Q: The target is flagellar assembly factor FliW from Candidatus Paracaedibacteraceae: MNCETLSIPMTNPHLSERRVIMPQGIIGFGDIQHYTLTPLVLGEGTGLFWELQSVEDMDTSFILMSLPRLKIGETTISDLDFAAAIKHLGINPGDVETYLIISIEMDARGEKTVTANIRAPFVFHSASNRGWQVVLSDPKYPMAQVI

The starting antibody Fv, numbered sequentially along its heavy (H:) and light (L:) chains, is: VH: QVQLTESGPGLVAPSQSLSITCTVSGFPLSDVAMHWVRQPPGKGLEWLVVITKYGREYYNSALKSRLSISKDNSKSQVFLKMNSLQTDDTAMYYCARLSKDNYWGQGTTLTVSS VL: DIELTQSPATLSVTPGDSVSLSCRASQSVEKFLHWYQQKSHESPRLLIKYATKLESGIPSRFSGSGSGTDFTLSINSVETEDFGMYFCQQSYSKPFTFGGGTKLEIK

Predicted complex (target, then binder):
């Protein structure tokens, strides 16, 4: 995926922009708590990629990839590890939508690498419009999985 | 050093179309959202449009049918286009970065007159 | 669209007076309300962000208060350099509207 070629996604008639409150923010952006979550259309699919856009700072946004079965490629986040990671939130694992934050890195030769942060997924509790970035404790979950 | 510089035609006849360019330096355009704001002579500020870093566009609803925004990250340029110009579109046009990092260009004057 | 109504339209004051400028939103913008100053022939300058946070380099005589729908910019002991236009802006919801402005002028 190349962020420089992203365009305004097609409107999804069954999805709308949602307000998200993140009490603890994204790691590294803890002072930013108010976001909107809006679907992106990249290629054929809808519902796979999303934009998490700061309300407080229009320059701050993240591309998220939906992770509905806790699977990406050959990597699976175990249900037990996921439940442990969100236990402190007091929210049932079945009540959240799970996403991975996508990073795009460019080397000195202009080649791009797209990675997903499996170690610290974003979870969204739609009933409360609250989101968290939670950290999986097991080091087997990489912070930068090439996709 | 951050700089935002607007350039445009200055004087345009009614019913014509406008293209104004904002050239930025001091930051990658691909990392930021960019806004256009106008100010008629002696009047207040009117927010027009934003293009986000990923290219999503949001428009002032009153002007949406006549406005478009685009950008070229490789040239560090943002473009405002406005169709069907009327005399009341006469204003100073600013490009701006309206985030925690708040920067405004010096503006470019558009006069719509015969 | 969220409408911002500023009052009064004009304030005539003597240097040394303390003043308050009002901005009222047509619906809650939480704390996503910002204050700008604009002097003749200049671009706007950010004074207060997120209702209450003083921007770096702005004199401490400026302060902001409020949340939700009612906001106030206060200037303690107006100085001659403070005369000009003041605008509020909300960044809660697109489009990011501005208020109509308050002119602060010398009495």
């Amino acid at each position: 995926m190349n962020c420089e070629t992203l365009s305004i996604p097609m409107t999804n008639p069954h999805l709308s922009e949602r307000r998200v409150i993140m009490p603890q923010g994204i790691i590294g952006f803890g002072d930013i708590q108010h976001y909107t979550l809006t679907p992106l259309v990249l290629g054929e699919g809808t519902g796979l990629f999303w934009e998490l856009q700061s309300v407080e700072d229009m320059d701050t946004s993240f591309i998220l990839m939906s992770l509905p079965r806790l699977k990406i490629g050959e990597t699976t986040i175990s249900d037990l590890d996921f439940a442990a990671a969100i236990k402190h939130l007091g929210i049932n694992p079945g009540d959240v939508e799970t996403y991975l934050i996508i990073s795009i890195e460019m080397d000195a030769r202009g080649e791009k690498t797209v990675t997903a942060n499996i170690r610290a997924p974003f979870v969204f509790h739609s009933a409360s419009n609250r989101g968290w970035q939670v950290v999986l404790s097991d080091p087997k979950y990489p912070m930068a999985q090439v996709i | 050093q951050v700089q935002l510089t607007e350039s445009g035609p200055g004087l345009v006849a009614p019913s014509q179309s406008l293209s104004i360019t904002c050239t930025v330096s001091g930051f990658p355009l691909s990392d930021v959202a960019m806004h256009w704001v106008r100010q008629p002579p002696g009047k207040g500020l009117e927010w027009l449009v934003v293009i986000t870093k990923y290219g999503r566009e949001y428009y002032n609803s009153a002007l949406k049918s006549r406005l478009s925004i685009s950008k070229d990250n490789s040239k560090s340029q943002v473009f405002l286009k406005m169709n069907s110009l009327q005399t009341d579109d006469t204003a100073m046009y600013y490009c701006a970065r309206l985030s925690k990092d708040n920067y405004w260009g010096q503006g470019t004057t558009l006069t719509v007159s015969s | 669209d969220i409408e911002l109504t500023q009052s009064p339209a004009t304030l005539s004051v003597t240097p040394g007076d303390s003043v308050s400028l009002s901005c009222r939103a047509s619906q809650s913008v939480e704390k996503f309300l910002h204050w700008y100053q604009q002097k003749s022939h200049e671009s706007p300058r950010l004074l207060i962000k997120y209702a209450t946070k003083l921007e770096s380099g702005i004199p401490s005589r400026f302060s902001g208060s409020g949340s939700g729908t009612d906001f106030t910019l206060s200037i303690n002991s107006v100085e001659t350099e403070d005369f000009g236009m003041y605008f509020c802006q909300q960044s809660y919801s697109k489009p990011f509207t501005f208020g109509g402005g308050t002119k602060l002028e010398i009495k």

A: All structures and binding outcomes here are computed predictions, and none has been measured.

Q: Would you expect H:Y54F, L:E30Y and L:F32I to loosen the binder's hold?

A: No, the predicted hold is about the same. Without its hydroxyl, the CDR-H2 ring reaches beyond target I63 to I8, E51 and S61. In CDR-L1, L:Y30 rests against target H34, but the smaller L:I32 loses V55. Gains and losses may cancel.

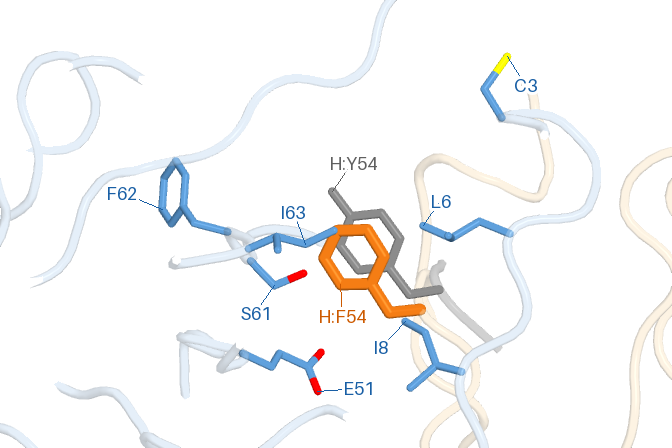
H:Y54F near target E51, S61 and I63, with the old side chain gray, the new one orange and target residues blue. Dashes in these pictures mark polar contacts in a single prediction; the text follows the consensus of the predictions, so the two can differ.

Q: Do H:D31E, H:Y58R and L:Y92D do anything to binding?

A: Not really, they are predicted to be neutral. H:R58 forms a salt bridge with target E17, and L:D92 in CDR-L3 trades packing and a backbone hydrogen bond for a salt bridge with R19. H:E31 still only grazes D59. Lost contacts to target P39 and D59 may offset the new charge pairs.

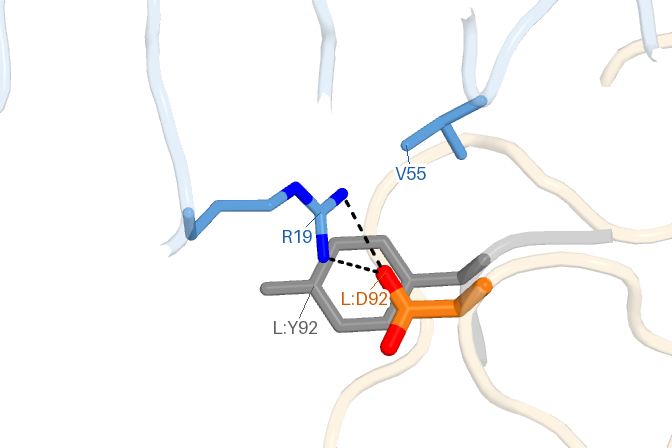
L:Y92D with target R19 and V55.

Q: Does binding survive H:R56Q and L:K94Y intact?

A: No, predicted binding weakens sharply. H:R56 in CDR-H2 had bridged to target E51 and touched T38 and P39, while L:K94 in CDR-L3 lay against M58. The variant has no reliable pose, so the cause is unclear.

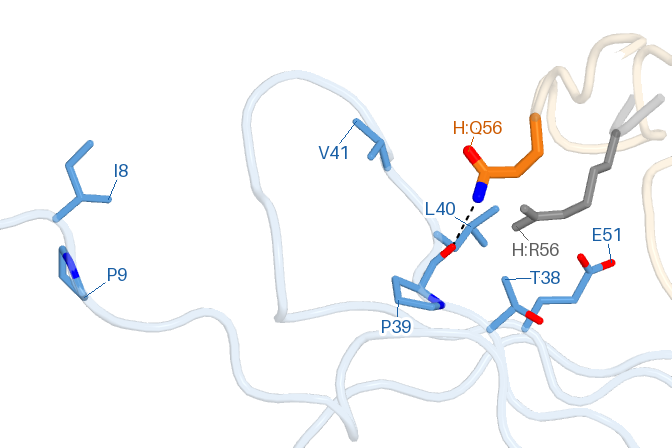
H:R56Q with target T38, P39 and E51.

Q: Suppose H:A33E, L:F32N and L:K94G were introduced. What would happen?

A: Binding would probably weaken greatly, and no dependable pose emerges. H:A33 in CDR-H1 sat against target M58 with its backbone bonded to D59, so glutamate there may crowd the site and repel D59. The other mutations remove side chains that covered target H34, V55, E56 and M58.

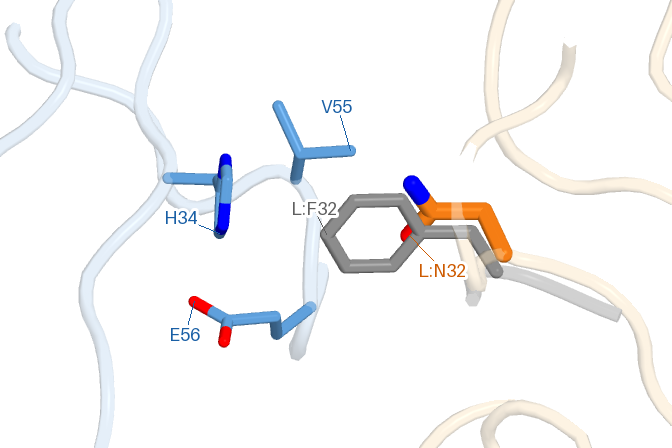
L:F32N laid onto the earlier design's pose, with target H34, V55 and E56.

Q: Would you expect H:V50I, H:S99D and L:S91F to loosen the hold?

A: Yes, the modelled hold is far looser, with no trustworthy pose. H:S99 in CDR-H3 hydrogen-bonded to target D57 and D59, which would plausibly repel an aspartate. The other mutations add bulk beside target M58 and V55, so blame cannot be assigned.

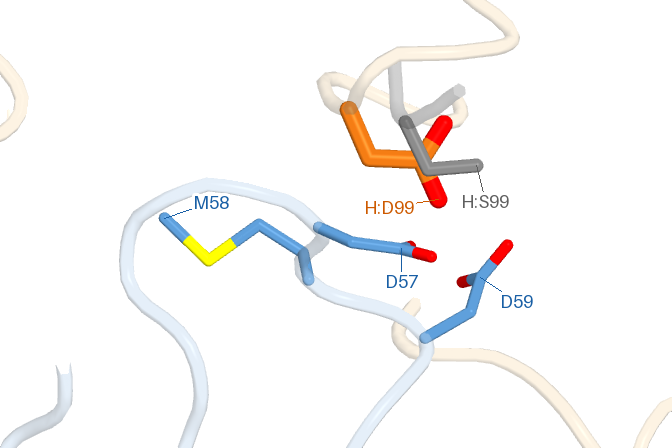
H:S99D with target D57, M58 and D59.

Q: Do H:D31G and H:Y54F do anything to binding?

A: Yes, they strengthen predicted binding, and this becomes the working design. H:F54 lies against target S61, F62 and I63, where tyrosine met only I63. H:G31 makes little contact, but removes a negative charge near D59. Better nonpolar packing and less repulsion could both contribute.

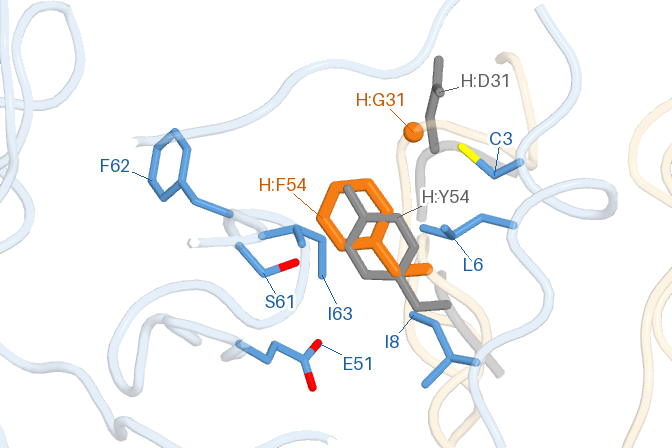
H:Y54F and H:D31G, with target residues including S61, F62 and I63.

Q: Does binding survive H:V32R and H:S99L intact?

A: No, it is predicted to weaken. H:R32 in CDR-H1 gains a salt bridge to target D59, but H:R97 loses its own, and leucine cannot make the hydrogen bond that H:S99 gave D59. The pose shifts, bringing H:D101 close to that same acid.

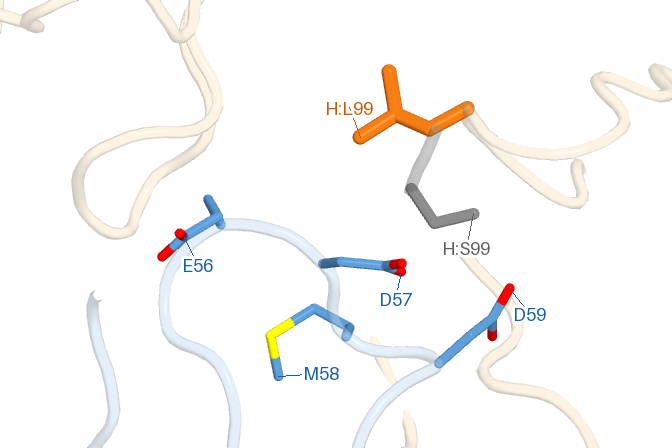
H:S99L with target E56, D57, M58 and D59.

Q: Suppose H:V32Y and L:S93N were introduced. What then?

A: Binding would probably weaken. L:N93 gains a hydrogen bond to target R19, and H:Y32 touches D59 as valine did, but the bridge from H:R97 to D59 disappears. Both larger residues at H:32 coincide with that loss, suggesting crowding.

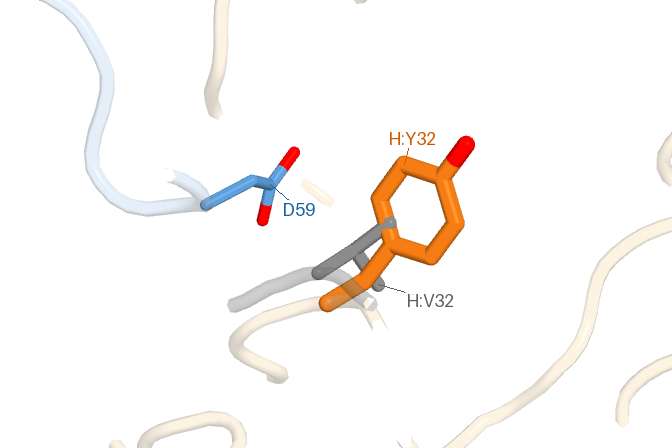
H:V32Y with target D59.

Q: Would you expect H:E57R, H:S99P and L:F32D to loosen the hold?

A: Yes, the predicted hold loosens greatly. H:P99 gives up the hydrogen bond to target D59. L:D32 replaces a ring covering H34, V55 and E56 with a charge that probably repels E56. H:R57 merely brushes target M10, and L:Y92 loses R19.

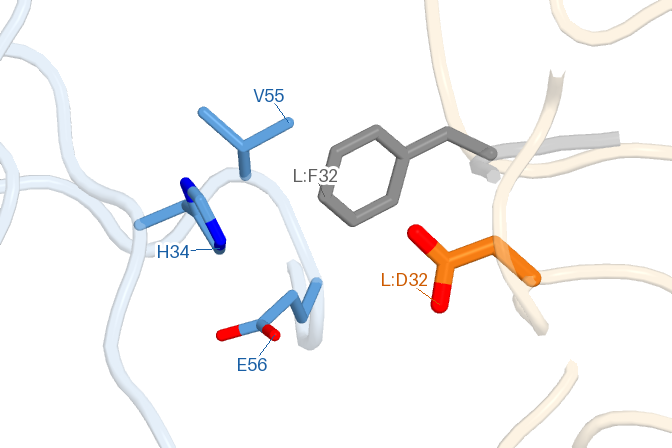
L:F32D with target H34, V55 and E56.

Q: Does H:R56T alone do anything to binding?

A: Not really, it is neutral in the predictions. Threonine rests on target T11, giving up arginine's contacts with T38, P39 and E51. That salt bridge appears dispensable, perhaps because water competes for both charges.

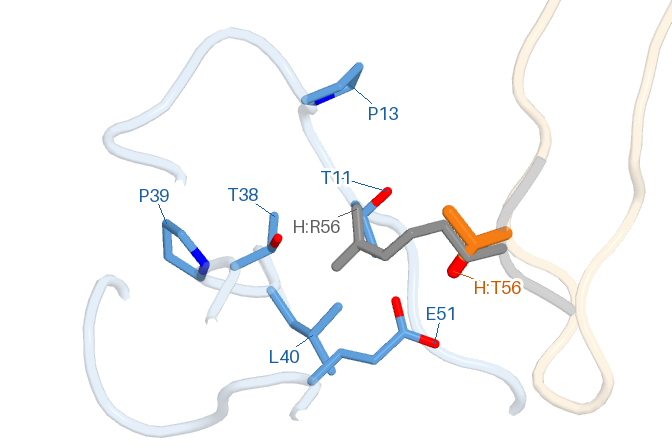
H:R56T with target T11, T38, P39 and E51.

Q: Does binding survive H:A33P and H:S99A intact?

A: No, computed binding falls steeply. Both new residues touch target M58, but proline has no backbone NH and alanine no hydroxyl, and both hydrogen bonds to D59 vanish. H:V50 also loses M58. Nonpolar contact seems a poor substitute for those bonds.

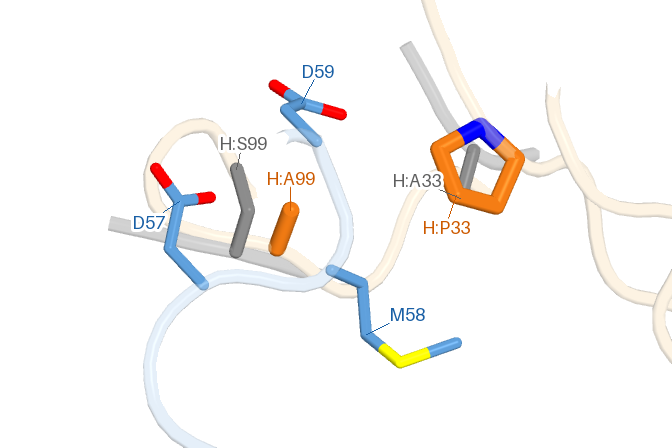
H:S99A and H:A33P with target D57, M58 and D59.

Q: Suppose H:F54I, H:L98I and L:K31T were introduced. How would binding respond?

A: It would probably weaken. H:I54 touches target E51 and I63 but loses S61 and F62, suggesting that a flat ring covers this strand better. H:I98 still only skims M58, and L:T31 gives up a faint contact with E56, along with a complementary charge.

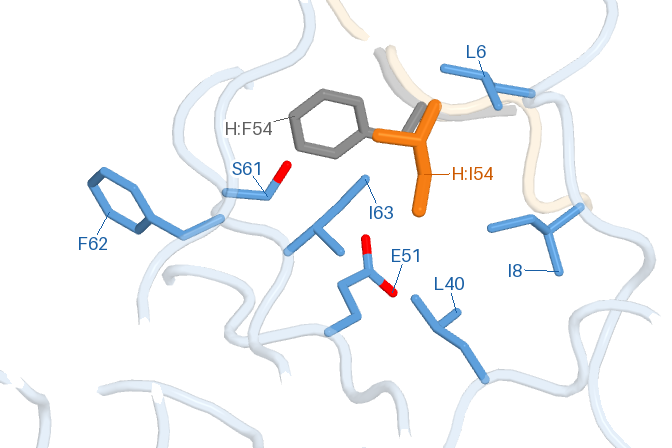
H:F54I with target E51, S61, F62 and I63.

Q: Would you expect H:R56G and L:F96L to loosen the hold?

A: No, the predicted hold hardly changes. The arginine's contacts go, as does packing on target M58 from L:96 in CDR-L3. However, H:T52 and H:Y58 now reach target E51, and L:E30 bonds to H34, which may compensate.

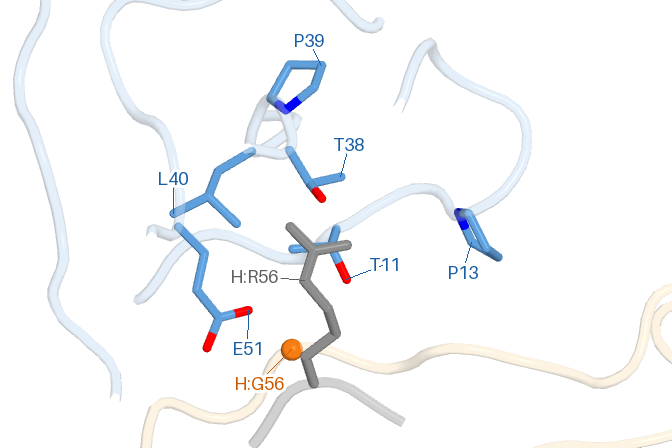
H:R56G with target T11, T38, P39 and E51.

Q: Do H:V32A, H:R56T and L:Y92D do anything to binding?

A: Yes, predicted binding strengthens, and this becomes the working design. H:T56 hydrogen-bonds to target E51, while L:D92 forms a salt bridge with R19 and keeps its backbone bond. H:A32 draws back from D59, possibly easing crowding. H:R56T was neutral alone and L:Y92D was part of a neutral trial, so the gain may depend on the combination.

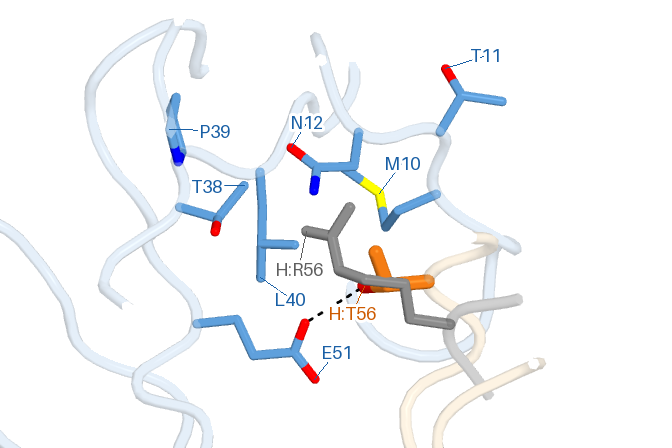
H:R56T with target T11, T38 and E51.

Q: Does binding survive L:E30R intact?

A: Yes, it is predicted to improve, and the mutation is kept. The glutamate only grazed target R19 and H34, and arginine puts a like charge near R19, so its own contacts do not explain the gain. The benefit may be indirect: L:S93 now bonds to R19 and H:F54 reaches E51, although L:D92 loses its backbone bond.

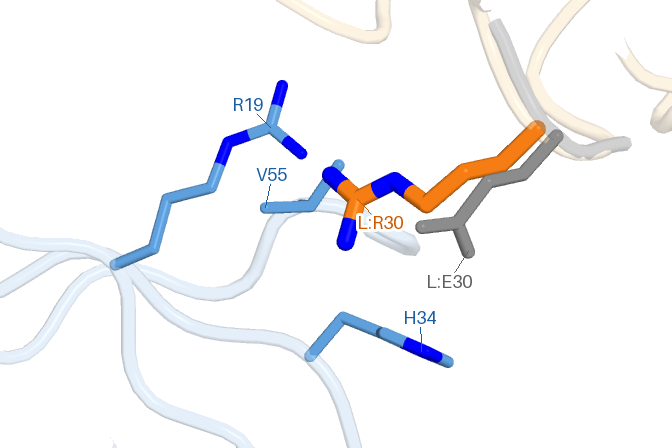
L:E30R with target R19, H34 and V55.

Q: Which design is best overall?

A: The one carrying H:D31G, H:V32A, H:Y54F, H:R56T, L:E30R and L:Y92D. It has a confidently modelled interface and far better predicted binding than the start: VH: QVQLTESGPGLVAPSQSLSITCTVSGFPLSGAAMHWVRQPPGKGLEWLVVITKFGTEYYNSALKSRLSISKDNSKSQVFLKMNSLQTDDTAMYYCARLSKDNYWGQGTTLTVSS VL: DIELTQSPATLSVTPGDSVSLSCRASQSVRKFLHWYQQKSHESPRLLIKYATKLESGIPSRFSGSGSGTDFTLSINSVETEDFGMYFCQQSDSKPFTFGGGTKLEIK

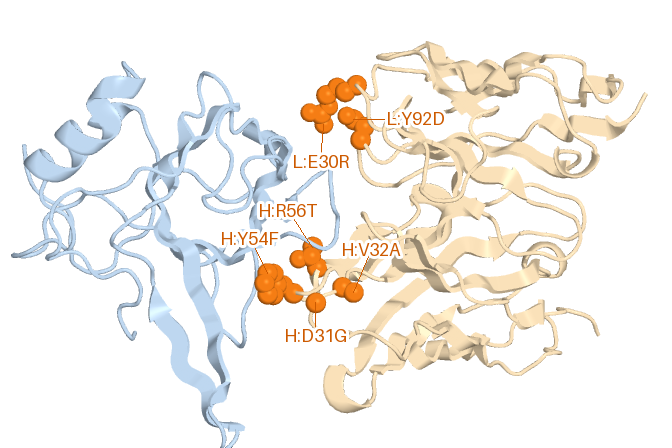
The final complex, with the target pale blue, the binder pale orange and side chains that differ from the start as orange spheres.

Q: What does this target want from a binder?

A: The predictions favor a close fit to its acidic loop from V55 to D59. Target D59 takes hydrogen bonds from the H:A33 backbone and H:S99, plus a salt bridge from H:R97, with small residues at H:31 and H:32. Target M58 is surrounded by H:A33, H:V50, L:K94 and L:F96, though the last seems replaceable.

Around that loop, the predictions favor phenylalanine at H:54 against target S61 to I63, and aromatic rings at L:32 and L:50 against E56. Target E51 accepts neutral hydrogen bonds from H:T52 and H:T56, while R19 pairs with L:D92 and L:S93. Arginine is favored at L:30, for unclear reasons.

Avoid new acids facing the loop, bulk at H:32, and replacing H:A33, H:S99 or L:K94. All accompanied weaker predicted binding, though always alongside other mutations.